The target was the Hpt domain-containing protein from Flavobacterium sp.

Target sequence, possibly a single domain: MAINYNLAKVFALADGDTDFVLKIARIFVEDVPKDLKELEKAIKQKKYEEAFLFAHKIKPSLELFGMLITHDDIILIESWAQLKGKRKEIAATFDSIKIQIGKAIKEIKKDYSIQ

Starting nanobody, numbered sequentially like the target: QVQLQESGGGLVQPGGSLRLSCAASGSIFSLNIAGWYRQAPGKQREPVAISSNKGVTLYAEPVKGRFTISRDNAQNKVYLQMNSLKPEDTAVYYCWLFDASTLEESWGQGTQVTVSS

Computed backbone of the complex, before any changes:
Amino acid sequence: MAINYNLAKVFALADGDTDFVLKIARIFVEDVPKDLKELEKAIKQKKYEEAFLFAHKIKPSLELFGMLITHDDIILIESWAQLKGKRKEIAATFDSIKIQIGKAIKEIKKDYSIQ
Amino acid sequence: QVQLQESGGGLVQPGGSLRLSCAASGSIFSLNIAGWYRQAPGKQREPVAISSNKGVTLYAEPVKGRFTISRDNAQNKVYLQMNSLKPEDTAVYYCWLFDASTLEESWGQGTQVTVSS
């Protein structure tokens, strides 16, 4: 039983197509960490437009994988970027996002035997 | 469906104060992230203050130190205390809420704030 993600929506759509579910899991594992690294870089450099874009790009994946608390944290990052905030205002929020996505990816890789 | 109703706007002289209130109602409601946006004539709607359900608050630079967002989760209300008001604060102020349980945002109808000498 997965603790850090939920693919119930994907399983309902797949209707027994396990290859479809595996494909979705591989895309998450491949793409989300790349976008998260770009988001981290943009936050450190106070590149607010890039931070908003990468947070916005990650958001649908968090919804699809049932990561609702992390999705809330991503919304807060988007708001921070629009407000052109200080890094200290969202440092803890971003650290939580990194931890939660990292835990989900580790669990997804184990559950679906992904390298 | 979450419904939002703002109140507390009006006409005030520069240096004055106003307190905006936003009441949230609906059959299923979760006040996760809430805030205030404003739209001045001829400008795009912009965020002013955002409050998370985890105690994080964010403010636009022009209002820092003058505006304070607060919330009353028991009454499903969010407030904006606006002090030291300036003519450039003149705008329609909108309550905004993001409900994490439905992944939907909601907007109030807006309340006019006019700061004029």

All structures and effects described here came from computational prediction, and none was measured.

In step 1, replacement of Val56 to Tyr in CDR2 was predicted to be strongly deleterious. Val56 had rested against target Leu76, whereas the variant could not be placed reliably on the target. The aromatic ring was probably too bulky for this site.

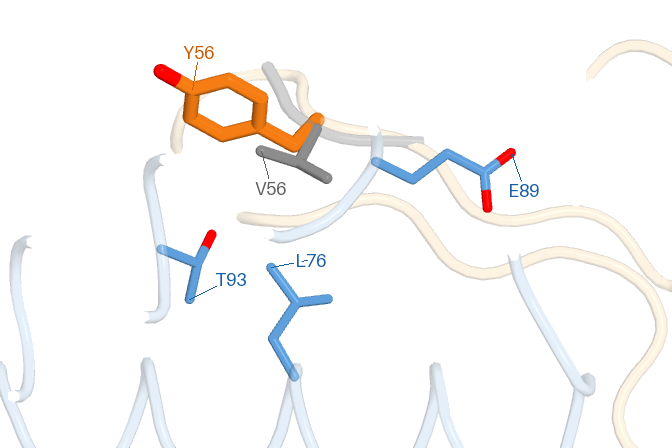
Val56 to Tyr overlaid on the parent pose near target Leu76, Glu89 and Thr93, with the old side chain gray, the new one orange and target residues blue. These views use one predicted model apiece and draw its polar contacts as dashes; the text counts only contacts that most of the models share.

Step 2 combined Ile50 to Gln with Val56 to Leu and ranked far worse than the parent sequence. The original CDR2 residues had touched target Ser79 and Leu76, respectively. No dependable complex was obtained, and either the longer polar glutamine or the differently branched leucine could have been responsible.

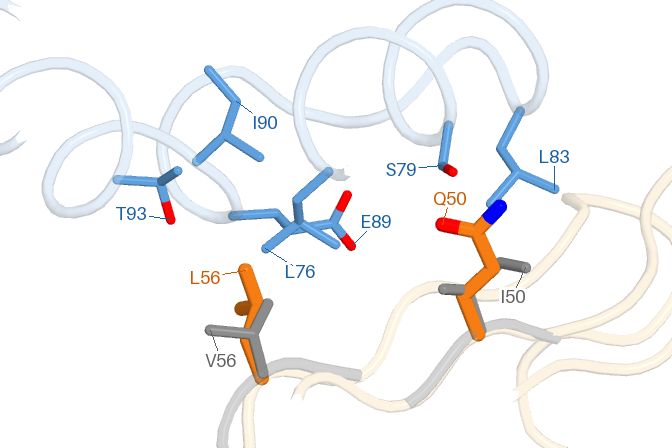
Ile50 to Gln and Val56 to Leu overlaid on the parent pose near target Leu76, Ser79 and Leu83.

Val56 to Met and Tyr59 to Gly, paired in step 3, were predicted to be highly deleterious, and the binding mode became uncertain. Nanobody Tyr59 had only grazed target Leu83, but glycine may have destabilized its strand. Alternatively, the long methionine may have fitted poorly against target Leu76.

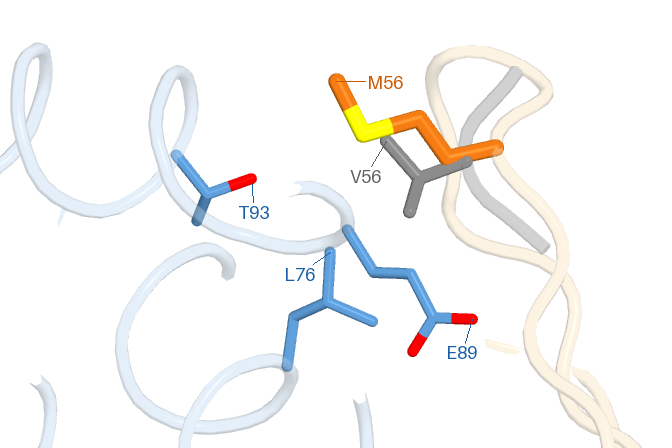
Val56 to Met overlaid on the parent pose near target Leu76, Glu89 and Thr93.

Step 4, Ser52 to Thr with Leu103 to Glu, ranked much worse. Ser52 in CDR2 had contacted target Leu76, and Leu103 in CDR3 had lain against target Glu63, Leu68 and His71. The variant had no reliable placement. Repulsion from target Glu63 was a plausible cause, although the threonine was not tested separately.

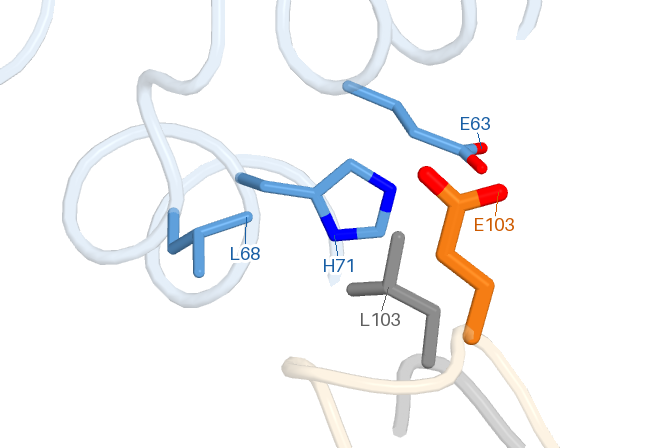
Leu103 to Glu overlaid on the parent pose near target Glu63, Leu68 and His71.

In step 5, Ala100 to Lys in CDR3 was predicted to be beneficial, and the variant became the parent sequence. Alanine had scarcely reached target Leu68 and Asp72. Lysine formed a salt bridge with target Asp72 and hydrogen bonds to target His71 and the Leu68 backbone, suggesting that its length and charge suited this acidic patch. Elsewhere, nanobody Asn32 gained contact with target Asp72 and framework Tyr37 hydrogen-bonded to target Gln82, while nanobody Leu103 lost contact with target His71.

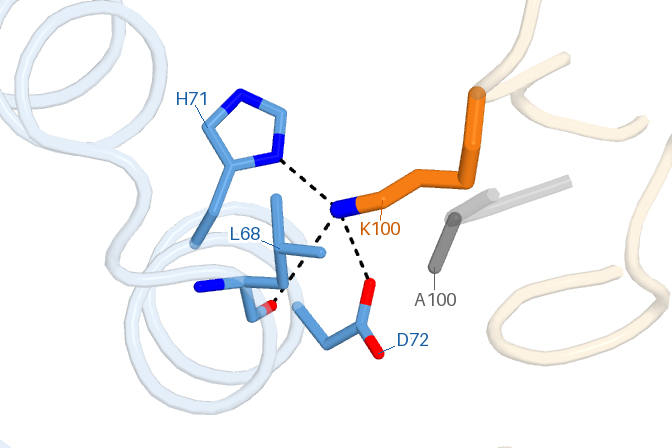
Ala100 to Lys with target Leu68, His71 and Asp72.

Step 6 introduced Asn32 to Asp and Ile33 to Val in CDR1, and ranked far worse. Asn32 had hydrogen-bonded to target Asp72, where aspartate instead brought like charges together. The shorter valine touched target Asp72 in place of Ile75, and nanobody Lys100 lost its bond to target His71. Both repulsion and reduced hydrophobic contact may have contributed.

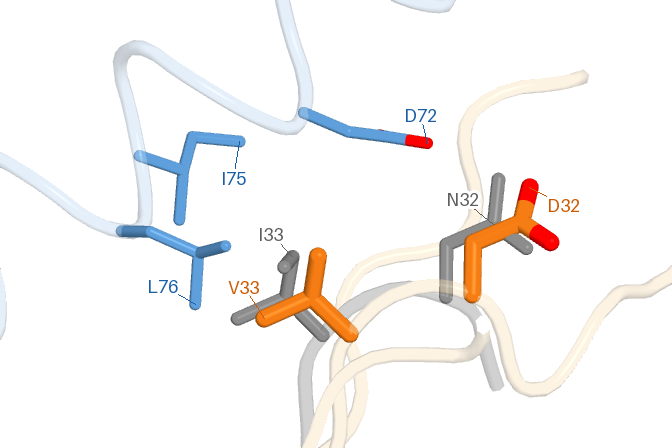
Asn32 to Asp and Ile33 to Val with target Asp72, Ile75 and Leu76.

Phe98 to His and Leu103 to Val, both in CDR3, were together predicted to be neutral in step 7 and were not retained. Histidine kept the contact with target Ile75 but lost His71, which valine now touched along with target Glu63. Nanobody Lys100 lost its interactions with target His71 and Asp72. Gains and losses may have offset each other.

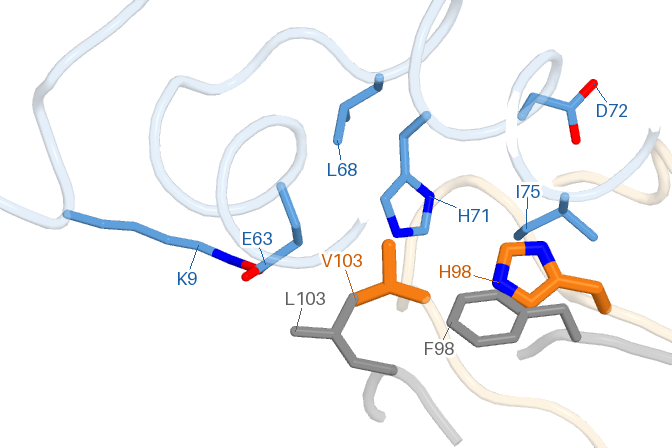
Phe98 to His and Leu103 to Val with target Glu63, His71, Asp72 and Ile75.

Gly55 to Leu in CDR2 ranked worse in step 8. Neither residue made a persistent target contact, although the hydrogen bond from nanobody Lys100 to target His71 disappeared. Direct contacts did not explain the result; the loop may have needed a backbone conformation favored by glycine.

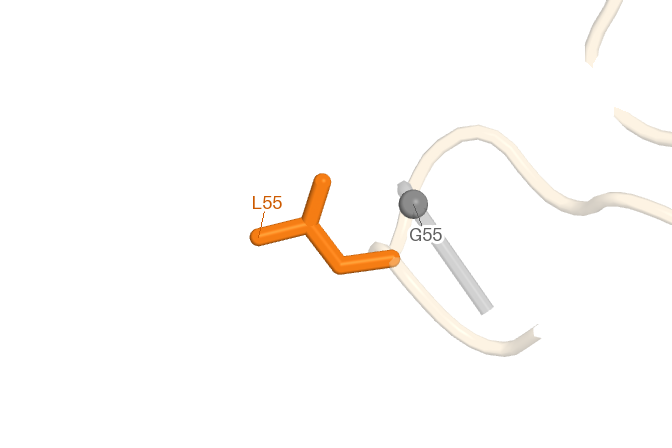
Gly55 to Leu, with no target residue near enough to be drawn.

For step 9, Ile50 to Leu with Lys100 to Leu, the predicted effect was strongly deleterious, and no trustworthy pose emerged. Leucine at position 100 could supply neither the salt bridge to target Asp72 nor the side-chain hydrogen bonds of lysine. Altered branching at position 50, beside target Ser79, may also have mattered.

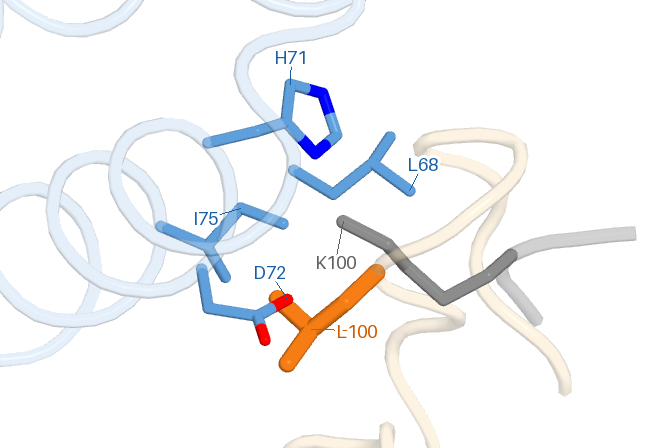
Lys100 to Leu overlaid on the parent pose near target Leu68, His71 and Asp72.

In step 10, Leu58 to Phe in CDR2 ranked far below the parent sequence. Leucine had nestled among target Leu76, Ser79, Trp80, Leu83 and Glu89. With phenylalanine the complex was poorly defined, suggesting that this largely hydrophobic pocket could not accommodate a rigid ring.

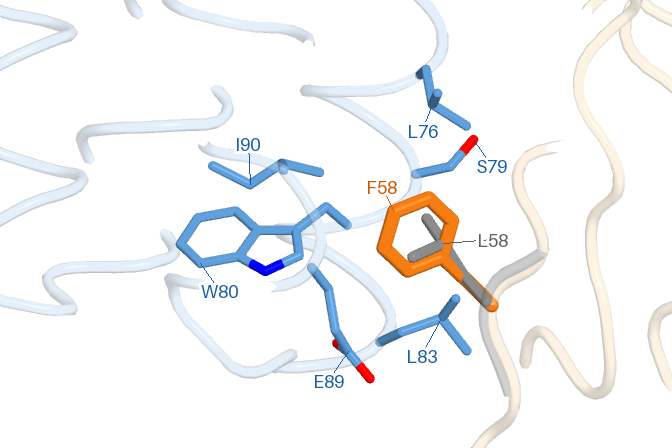
Leu58 to Phe overlaid on the parent pose near target Leu76, Ser79, Trp80, Leu83 and Glu89.

Step 11 paired Val56 to Ile with Leu103 to Asn, was predicted to be beneficial, and supplied the new parent sequence. The two positions kept their contacts with target Leu76 and Glu63, respectively. Nanobody Ile33 gained contact with target Leu76, while nanobody Leu58 lost target Ser79. Isoleucine may have added hydrophobic surface while preserving the β-branching of valine, and asparagine may have suited the charged neighbor, but the two effects were not separated.

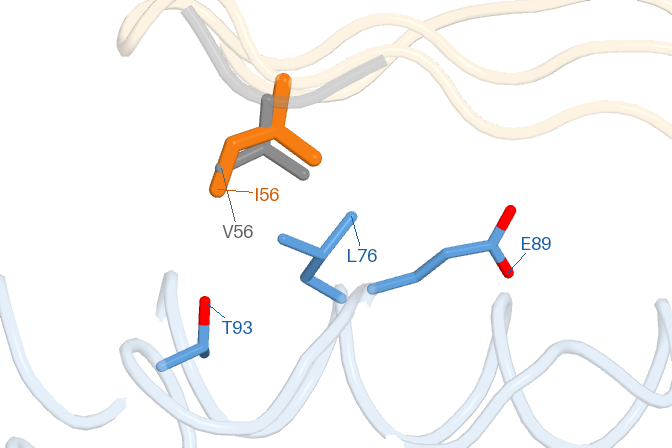
Val56 to Ile with target Leu76, Glu89 and Thr93.

Phe98 to Ile, in step 12, was predicted to be deleterious. Isoleucine still touched target Ile75 but no longer His71, and renewed contact between nanobody Leu58 and target Ser79 did not compensate. The broad phenyl ring appeared better able to span the two target side chains.

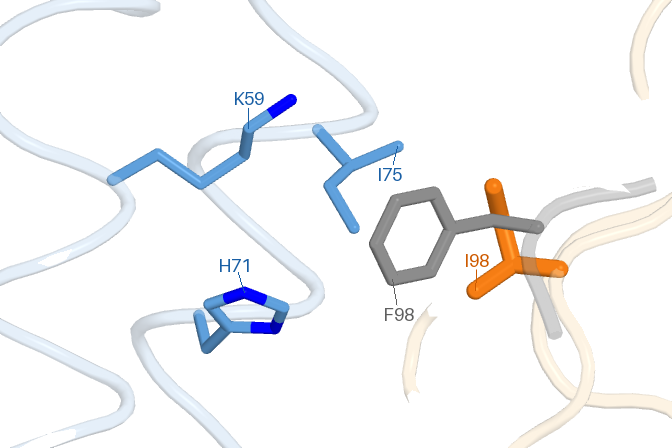
Phe98 to Ile with target Lys59, His71 and Ile75.

In step 13, Asn103 to Ile ranked much worse. Both residues contacted target Glu63, but nanobody Ile33 lost its contact with target Leu76. A polar amide may have been the better neighbor for the carboxylate. However, leucine and valine had been accommodated here in earlier backgrounds, so hydrophobicity alone did not readily explain so large a drop.

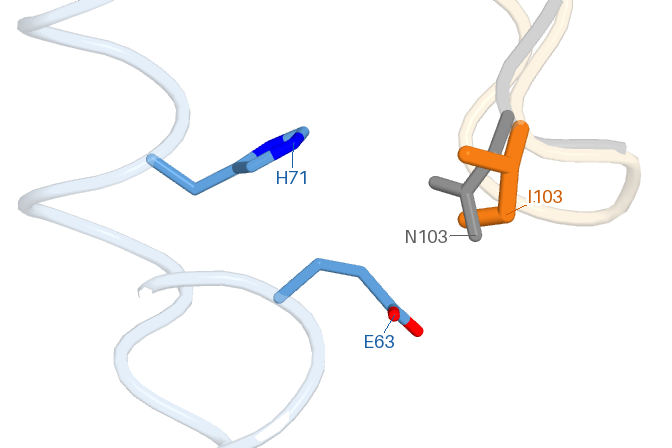
Asn103 to Ile with target Glu63 and His71.

Step 14, Ile33 to Met, was predicted to be strongly deleterious. Methionine touched target Ile75 and Leu76 just as isoleucine had, so the contacts left the result unexplained. A compact, less flexible side chain may have fitted this hydrophobic surface better.

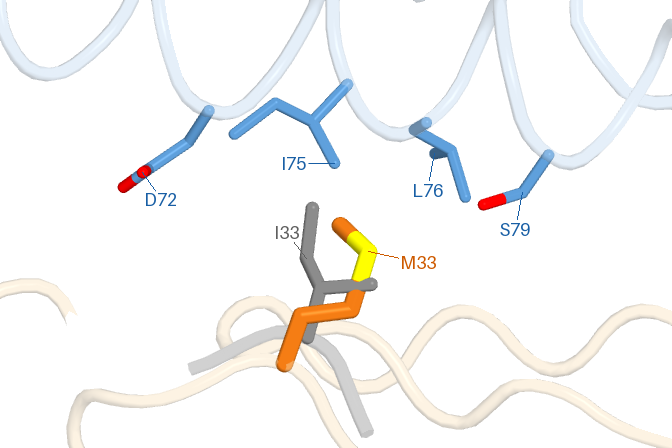
Ile33 to Met with target Asp72, Ile75, Leu76 and Ser79.

Trp96 to Thr, at the base of CDR3, ranked far worse in step 15. Tryptophan had only brushed target Ile75 and Ser79, and threonine made no lasting contact, although nanobody Asn53 gained a hydrogen bond to target Asp72. The large effect suggested that the indole ring supported neighboring interface residues.

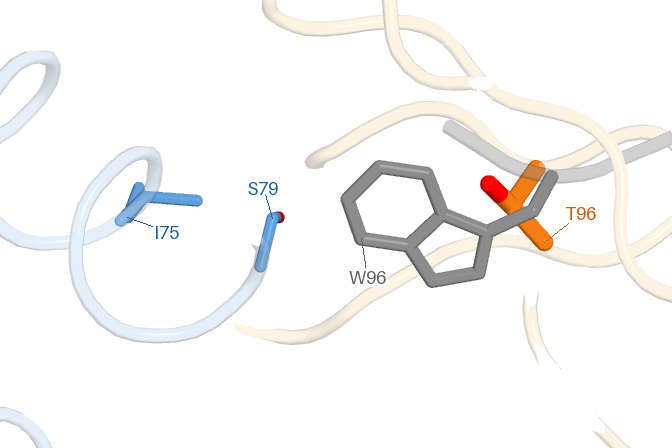
Trp96 to Thr with target Ile75 and Ser79.

In step 16, Lys100 to Ile had a strongly deleterious predicted effect and left the binding mode unresolved. Isoleucine could not reproduce the salt bridge to target Asp72 or the hydrogen bond to target His71. Because alanine had supported a pose in the starting design, hydrophobic bulk at this polar site probably added to the cost of losing the charge.

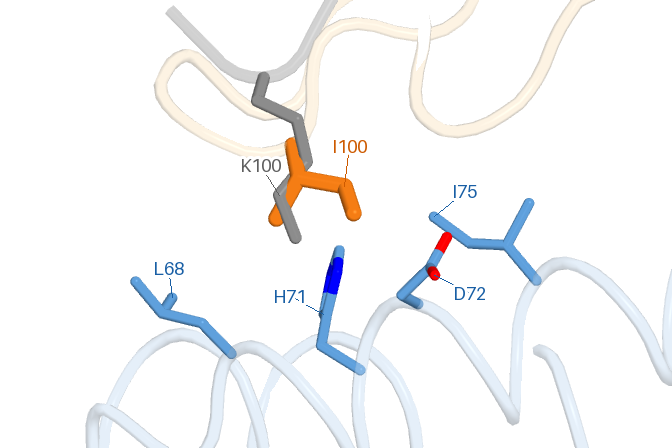
Lys100 to Ile overlaid on the parent pose near target Leu68, His71 and Asp72.

Step 17 combined Ile56 to Ala with Trp96 to Tyr and ranked far worse. The nanobody shifted, bringing Ala56 against target Gly16 instead of Leu76, and Tyr96 against target Ala8. Nanobody Ile33, Tyr37 and Ile50 lost their interactions with target Ile75, Gln82 and Ser79, respectively. Shrinking either side chain could have undermined the original pose.

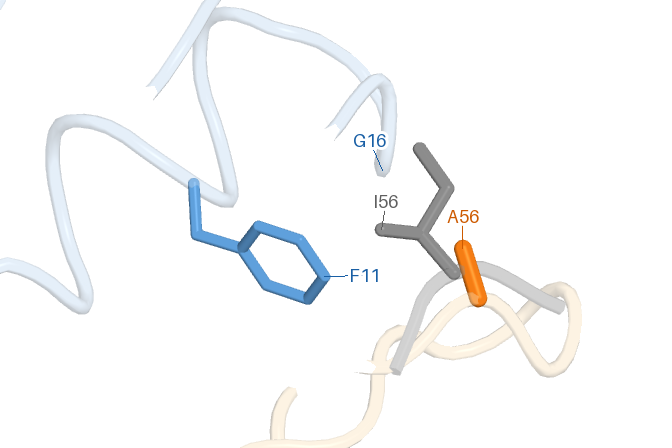
Ile56 to Ala near target Phe11 and Gly16, with the parent nanobody overlaid on the new pose.

In step 18, Ile50 to Thr was predicted to be beneficial and was retained. Isoleucine had lain against target Ser79 and Leu83. Threonine gave up the Leu83 contact but stayed against Ser79 and formed a hydrogen bond with it, while nanobody Ile33 lost contact with target Leu76. A small, β-branched hydroxyl side chain appeared to match the serine better than a purely hydrophobic one.

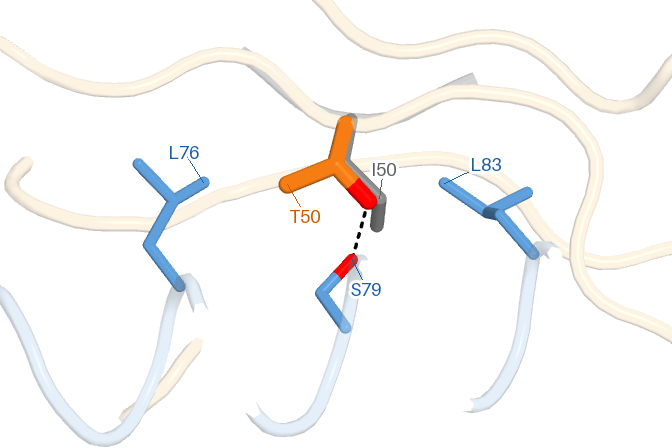
Ile50 to Thr with target Leu76, Ser79 and Leu83.

The best design overall carried Ile50 to Thr, Val56 to Ile, Ala100 to Lys and Leu103 to Asn. It ranked far better than the starting nanobody, and its interface was predicted with confidence.

Final sequence: QVQLQESGGGLVQPGGSLRLSCAASGSIFSLNIAGWYRQAPGKQREPVATSSNKGITLYAEPVKGRFTISRDNAQNKVYLQMNSLKPEDTAVYYCWLFDKSTNEESWGQGTQVTVSS

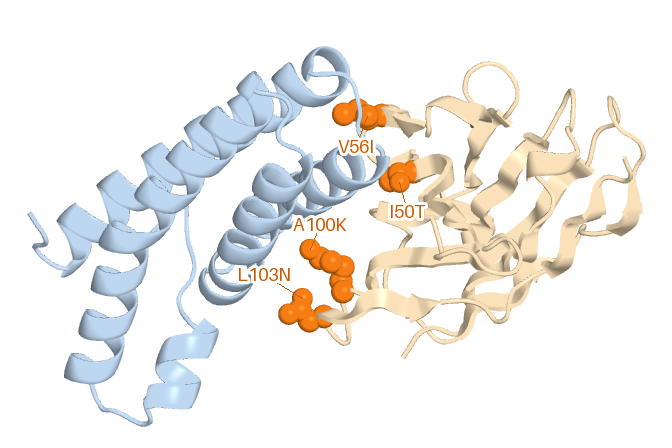
The final complex, with the target pale blue, the nanobody pale orange and side chains that differ from the start as orange spheres.

Overall, the predictions favored closely fitted hydrophobic side chains along the helical target surface formed by Ile75, Leu76, Trp80 and Leu83. On the nanobody, these were Ile33 against target Ile75, a β-branched aliphatic residue at position 56 against target Leu76, Leu58 in the pocket beside target Trp80, and Phe98 across target His71 and Ile75. Nanobody Trp96 and Gly55 were best left unchanged despite making little or no direct contact.

Around this core, the predictions favored complementary polar groups: Lys100 for target Asp72 and His71, Thr50 for target Ser79, and Asn103 over isoleucine beside target Glu63. The final model also held salt bridges from nanobody Lys54 and Lys64 to target Asp73 and Glu89, and framework contacts from Tyr37 and Pro47 around target Gln82, none of which was probed by replacement. The predictions disfavored aromatic rings at nanobody positions 56 and 58, methionine at 33 and bulky aliphatic residues at 100. Acidic residues facing target Asp72 or Glu63 also appeared best avoided, although they were tested only alongside other replacements.